# Mutating a minibinder against a DUF2384 domain-containing protein

The target is a bacterial DUF2384 domain-containing protein.

Target sequence: MQAAEKAILMVGNKLGLNLSEVAAALNVHPRTVYRYKNHESVPSPDVRDRLGKLREISQLLTEVFVDQEAQLDWLYGSVPMLLGQRPIDKIRKGELDEVISILAGIHSGAFA

Starting minibinder: SEMEEAVKRFDKIADKMEGEDQKFARRVVHKVNQILGNDEDMDDLKKEVIEQLEKLIPMVEGEDREVLEYLKRELEQ

Here is the predicted structure of the unmutated complex.
């Protein structure tokens, strides 16, 4: 419970997601996120997996980009590999794997 | 919530801006969301965002300006 609360706050802060947007990214109702934060329930395996993916995105952003402004410019910018969509919008929809794949590719030099 | 709807509208306002003004506005959207998503004391970030909204408000008109003014007032409380 305390670990889930801490992880939710960390990814929300890092990615600039309010609690409703965190809920959408985790594919749960906003009330469920409040319950996690208040230690009233424990995330399911599926929710823990999605939370892990949000943490992975947060970590990759730090590894790929030189500073926070570069990270934000990428998150809010139009990305050709996402068909011109913004990475932040994909995250808000819970479409996390595409964002991870692109960041991992940049990090490894595959798309350089 | 009414704040979350206002931030969604702010994001769309930023999307209509261009160049460095757009990047600046998008960074402010991010910071407002950070404030809304945290239980912790964000007074320093709130002060920073209020100053940044003061710079953005003259760049927009009509209902868009009202959205930014609403956000500023809410953060001042």
């Amino acid at each position: 419970m305390q670990a889930a609360e801490k992880a939710i706050l960390m990814v929300g802060n890092k990615l600039g997601l309010n609690l409703s947007e965190v809920a959408a990214a985790l594919n749960v109702h906003p009330r469920t996120v409040y319950r996690y934060k208040n230690h009233e329930s424990v995330p399911s395996p599926d929710v823990r997996d999605r939370l892990g993916k949000l943490r992975e995105i947060s970590q990759l952003l730090t590894e790929v980009f030189v500073d926070q402004e570069a990270q934000l410019d990428w998150l809010y910018g139009s990305v050709p590999m996402l068909l011109g969509q913004r990475p932040i919008d994909k995250i808000r929809k819970g479409e996390l794997d595409e964002v991870i794949s692109i960041l991992a590719g940049i990090h490894s030099g595959a798309f350089a | 919530s009414e704040m979350e709807e206002a931030v969604k509208r702010f994001d769309k306002i930023a999307d209509k801006m261009e160049g460095e003004d757009q990047k600046f506005a998008r960074r402010v959207v991010h910071k407002v969301n950070q404030i809304l998503g945290n239980d912790e004391d964000m007074d320093d970030l709130k002060k920073e965002v209020i100053e940044q909204l003061e710079k953005l408000i003259p760049m927009v008109e009509g209902e868009d300006r009202e959205v930014l003014e609403y956000l500023k007032r809410e953060l001042e409380q």

All structures and binding changes described here are computed predictions, not laboratory measurements.

## 1. Q34E

With Q34E, predicted binding is far lower. Gln34, on the binder's second helix, packs against target Asn13 and hydrogen-bonds to its backbone, whereas the glutamate candidate has no reliable bound arrangement. Glutamate keeps the shape but adds a charge and cannot donate a hydrogen bond, which probably matters here. The starting design remains the incumbent.

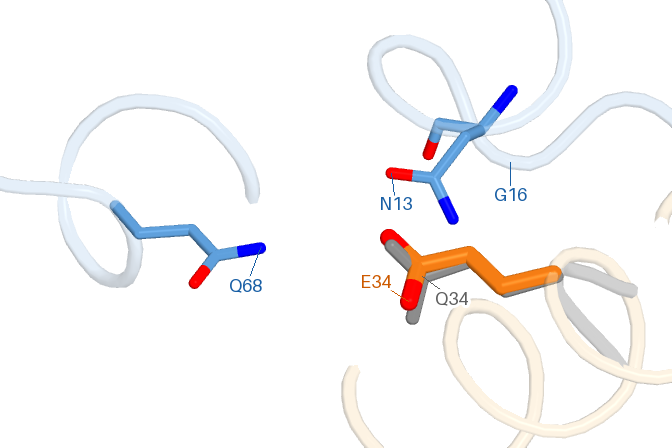
Q34E, overlaid on the starting design's pose near target Asn13, Gly16 and Gln68, with the old side chain gray, the new one orange and target residues blue. Each close-up shows one of several predicted models, with close polar atoms joined by dashes; the discussion ignores those that don't recur across predictions.

## 2. H30T

Relative to the incumbent, H30T is predicted to make a much poorer binder. The ring of binder His30 rests against target Leu15, Gly16, Leu72 and Tyr76. With threonine, the complex cannot be modelled with confidence, perhaps because a short, branched side chain cannot span this largely nonpolar patch. His30 stays.

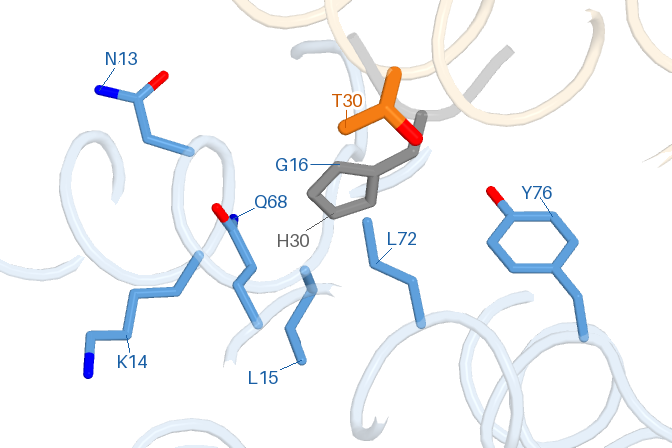
H30T beside target Leu15, Gly16, Leu72 and Tyr76.

## 3. K23Y

With K23Y in place, the binder is expected to bind far worse. Binder Lys23 lies against target Asp73, and the tyrosine candidate finds no convincing pose. A flexible, positive side chain presumably suits this acidic neighbor better than a rigid, neutral ring. Lys23 is retained.

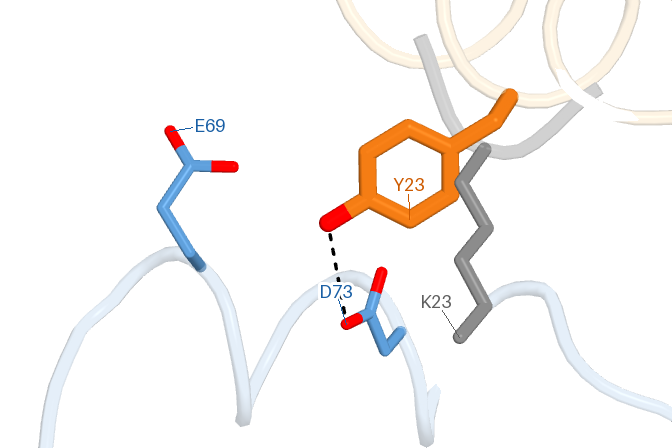
K23Y near target Glu69 and Asp73.

## 4. H30F

The predicted effect of H30F on binding is positive. Like histidine, phenylalanine touches target Leu15, Gly16, Leu72 and Tyr76, but its wholly nonpolar ring is probably a better match for them. Elsewhere, binder Val29 begins to pack on target Tyr76, while binder Asn33 gives up a hydrogen bond to the backbone of target Gly16. This candidate becomes the incumbent.

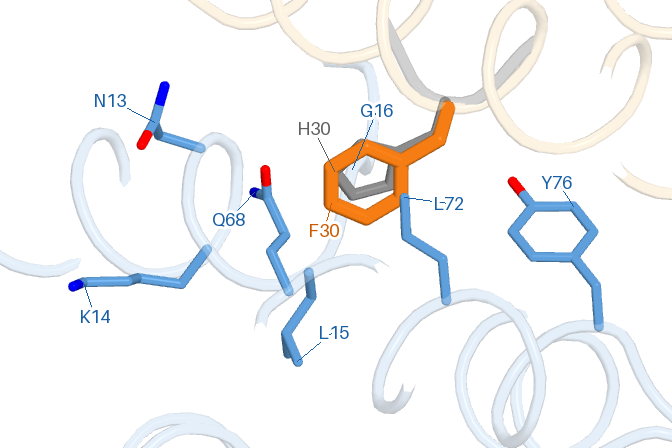
H30F among target Leu15, Gly16, Leu72 and Tyr76.

## 5. L68A

L68A yields a binder that is modelled to grip the target more firmly than the incumbent. Position 68 lies on the binder's fourth helix, where neither leucine nor alanine makes lasting contact with the target, so the contacts do not explain the gain. Ala68 is carried forward with Phe30.

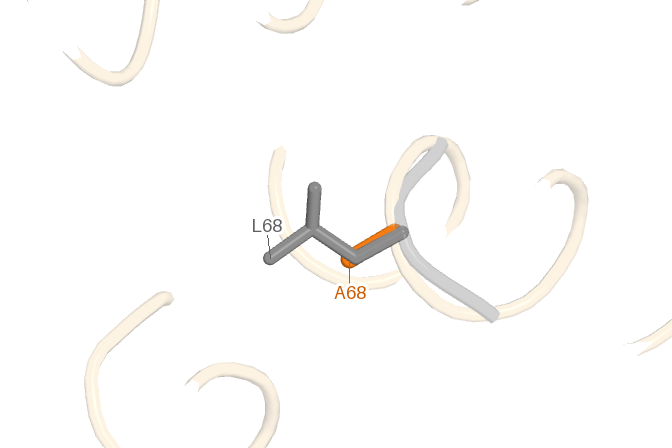
L68A, with no target residue close enough to be drawn.

## 6. F30W

For F30W, computed binding falls sharply. The packing of binder Phe30 on target Leu15, Gly16, Leu72 and Tyr76 gives way to an uncertain pose. Together with the threonine result, this suggests a site that fits a single ring, with tryptophan too bulky. Phe30 stays.

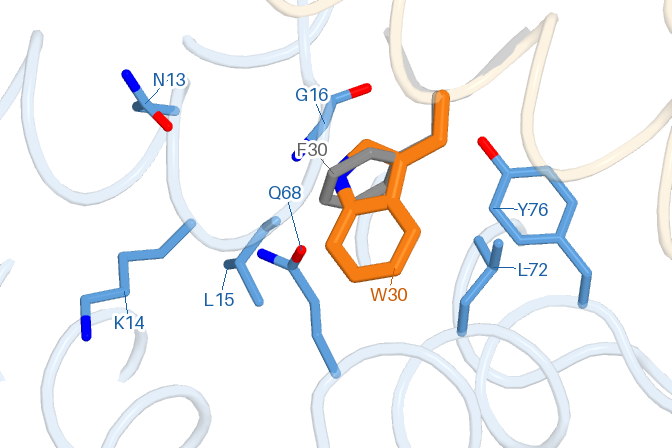
F30W against target Leu15, Gly16, Leu72 and Tyr76.

## 7. R26Y

R26Y makes the design a better predicted binder than the incumbent. Binder Arg26 packs on target Tyr76 and hydrogen-bonds to its backbone, but sits close to the like charge of target Arg86. Tyrosine gives up the backbone bond, keeps the packing and hydrogen-bonds to Arg86, so the gain plausibly comes from turning a repulsion into an attraction. Binder Phe30 also reaches target Lys14. Tyr26 joins the incumbent.

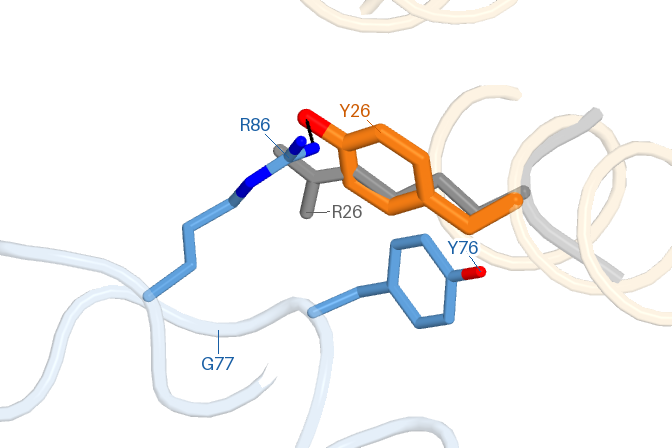
R26Y beside target Tyr76, Gly77 and Arg86.

## 8. D11E

With D11E, the binder is expected to bind worse. Asp11, on the binder's first helix, forms salt bridges with target Arg86 and Arg92 while lying near target Asp89. Glutamate keeps these relationships, but its longer reach also brings it near target Glu21. The added repulsion may outweigh a new contact between binder Leu36 and target Asn18. Asp11 is kept.

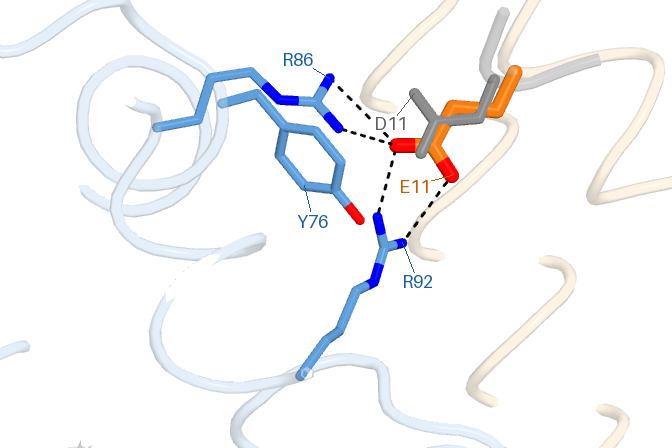
D11E near target Tyr76, Arg86 and Arg92.

## 9. N33S

The modelled effect of N33S on binding is negative. Binder Asn33 packs on Gly16 and Leu17 in a target loop and hydrogen-bonds to the adjoining Asn18. Serine retains only the Gly16 contact and appears too short to engage the rest of the loop. The incumbent stands.

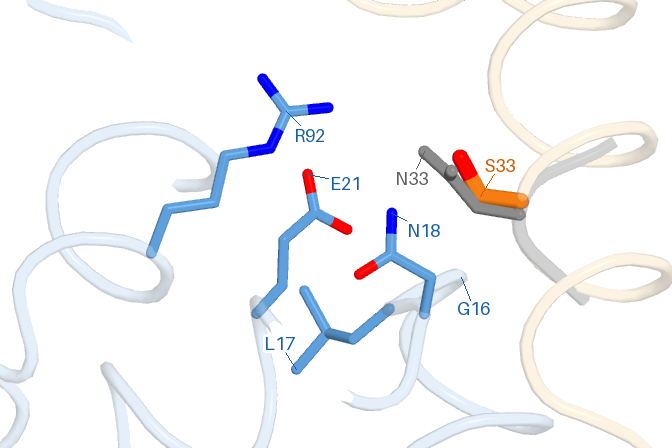
N33S alongside target Gly16, Leu17 and Asn18.

## 10. D39E

D39E yields a binder predicted to hold the target about as firmly as the incumbent. Asp39, in a binder loop, forms a salt bridge with target Lys37 but lies close to the negative charge of target Glu5. Glutamate sustains neither interaction. The two losses may cancel, or both may be minor. Asp39 remains.

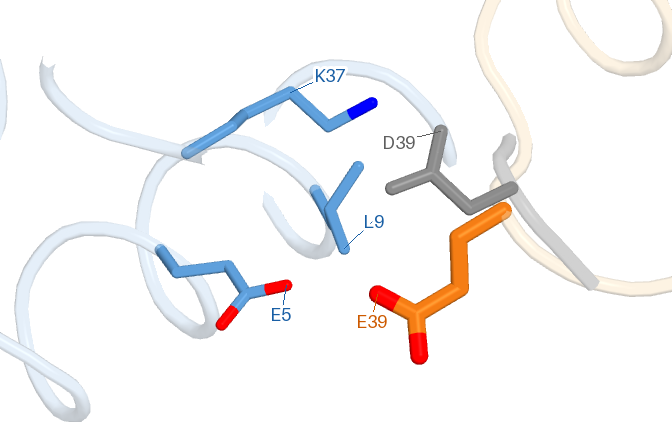
D39E near target Glu5, Leu9 and Lys37.

## 11. Y26K

For Y26K, predicted binding is lower. Lysine still packs on target Tyr76, but replaces the hydrogen bond to target Arg86 with a like-charge encounter, probably restoring the drawback of arginine. Binder Asp15 also loses a salt bridge to Arg86, binder Phe30 leaves target Lys14, and binder Asp11 is no longer close to target Asp89. Tyr26 stays.

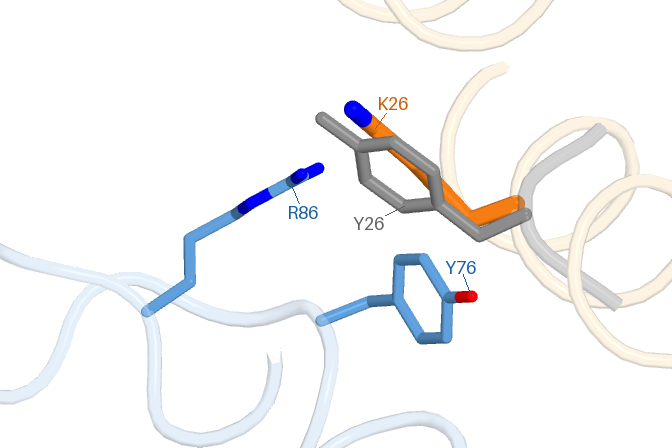
Y26K beside target Tyr76 and Arg86.

## 12. R27Q

Relative to the incumbent, R27Q gives a roughly equivalent binder in the prediction. Binder Arg27 packs on target Glu69 and Leu72 and forms salt bridges with target Glu69 and Asp73. Glutamine merely grazes Glu69 and Leu72. The bridges seem to contribute little, perhaps because water solvates these charges about as well. Arg27 is retained.

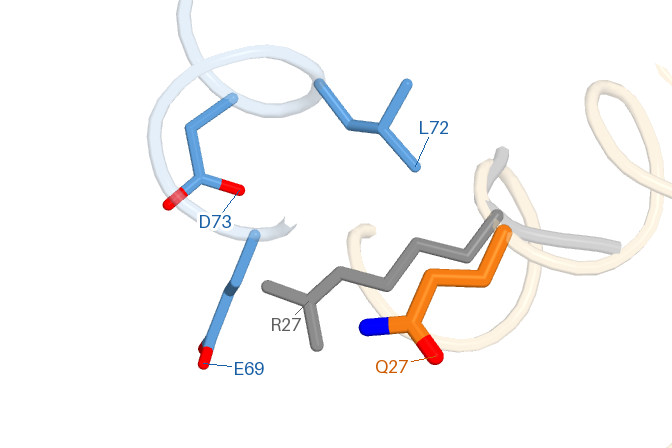
R27Q facing target Glu69, Leu72 and Asp73.

## 13. V7F

With V7F in place, the binder is expected to bind much worse. Binder Val7 only brushes target Asn18, and phenylalanine makes glancing contact with target Asn18, Glu21 and Arg92. Binder Glu4 stops packing on Asn18, although binder Asn33 regains its bond to the target Gly16 backbone. A large nonpolar ring may fit poorly among these polar residues. Val7 stays.

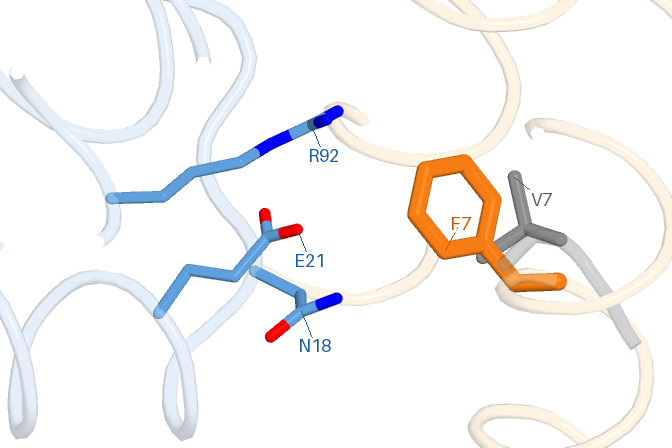
V7F near target Asn18, Glu21 and Arg92.

## 14. Q34H

The computed effect of Q34H on binding is strongly negative. Histidine still packs on target Asn13 but lacks glutamine's hydrogen bond to its backbone. Binder Asn38 gains a bond to Asn13, while binder Asn33 slips off target Leu17. Since glutamate also fares badly, the site seems to need glutamine's particular reach and donor geometry. Gln34 is kept.

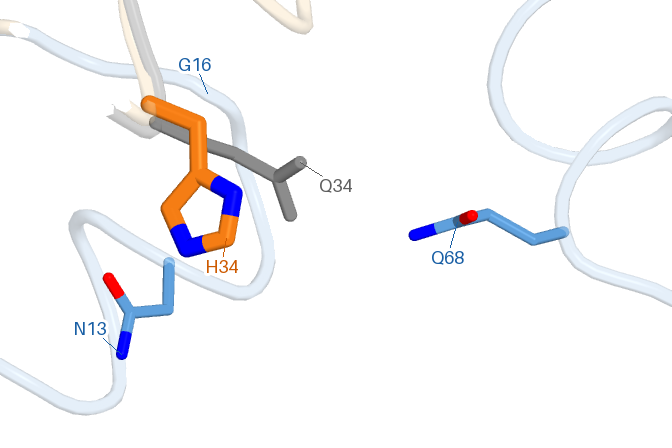
Q34H beside target Asn13, Gly16 and Gln68.

## 15. R27H

R27H yields a binder whose modelled grip about equals the incumbent's. Histidine preserves the packing on target Glu69 and Leu72 and trades the salt bridges for a hydrogen bond to target Asp73. Binder Phe30 loses touch with target Lys14. A full positive charge again appears dispensable here, and the incumbent is unchanged.

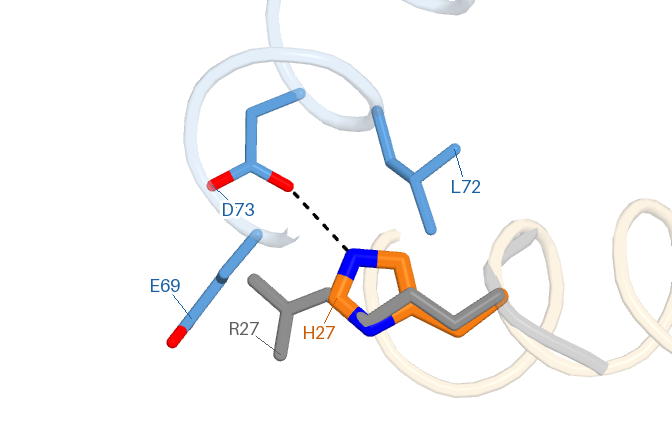
R27H facing target Glu69, Leu72 and Asp73.

## 16. Y26E

For Y26E, predicted binding is far lower. Where binder Tyr26 packs on target Tyr76 and bonds to target Arg86, glutamate produces no dependable pose. Opposing the charge of Arg86 is apparently not enough. Glutamate may offer too little packing surface, or add too much negative charge alongside binder Asp11 and Asp15. Tyr26 remains.

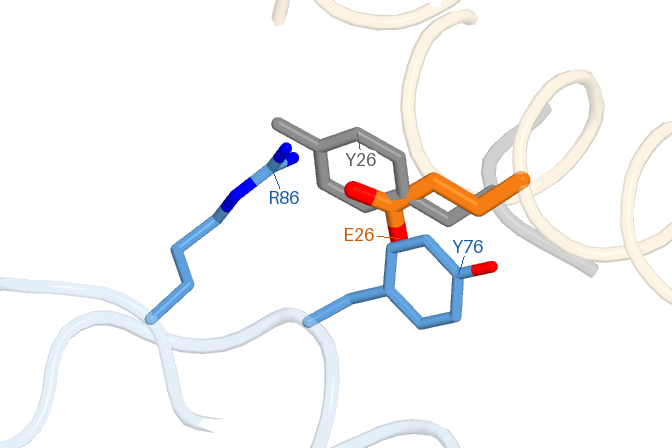
Y26E beside target Tyr76 and Arg86.

## 17. R27N

R27N leaves the design about level with the incumbent as a predicted binder. Asparagine forms no salt bridges and only skims target Leu72, and binder Phe30 again parts from target Lys14. With glutamine and histidine also tolerated, binder position 27 appears to contribute little despite arginine's contacts. Arg27 stays.

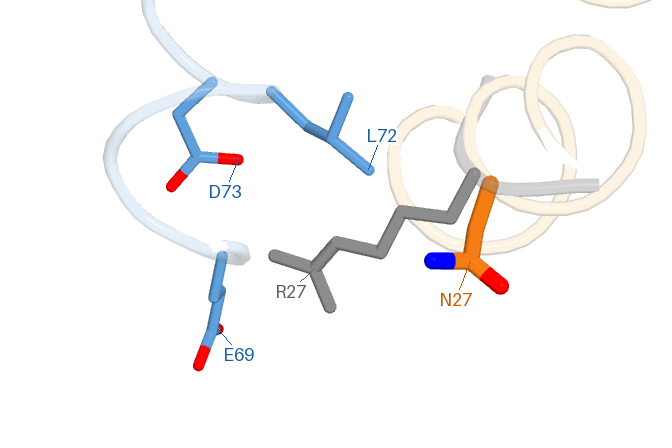
R27N facing target Glu69, Leu72 and Asp73.

## The resulting design

The best design carries R26Y, H30F and L68A. Its interface is modelled with confidence, and its predicted binding is far better than the starting design's.

Final sequence: SEMEEAVKRFDKIADKMEGEDQKFAYRVVFKVNQILGNDEDMDDLKKEVIEQLEKLIPMVEGEDREVAEYLKRELEQ

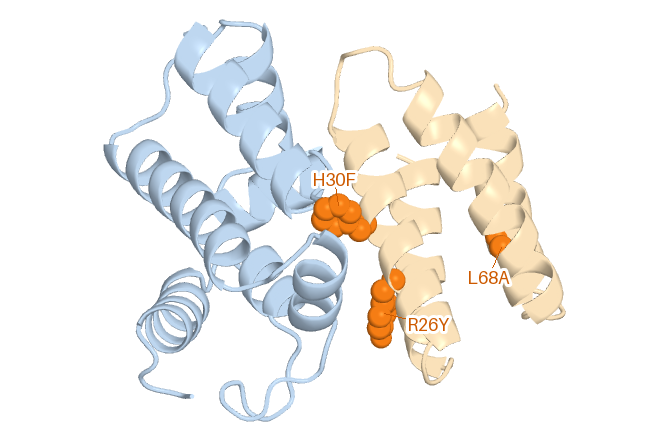
The final complex, with the target pale blue, the binder pale orange and the mutated side chains as orange spheres.

## What the target wants

The predictions favor an interface built on the binder's second helix. Position 30 does best with a single nonpolar ring against target Leu15, Gly16, Leu72 and Tyr76, and poorly with threonine or tryptophan. Position 26 prefers tyrosine, which packs on target Tyr76 and bonds to target Arg86, over any charged side chain tried.

Around these rings, the predictions favor specific polar partners: binder Gln34 for the backbone of target Asn13, binder Asn33 for the target loop from Gly16 to Asn18, and binder Lys23 against target Asp73. On the first helix, the short acid Asp11 suits target Arg86 and Arg92 better than glutamate, and a bulky ring at position 7 is best avoided.

Binder positions 27 and 39 tolerate the substitutions tried, even at the cost of salt bridges, and alanine is favored at 68 for reasons the contacts leave open. Overall, the predictions reward well-sized rings and well-placed hydrogen bonds more consistently than charge pairing alone.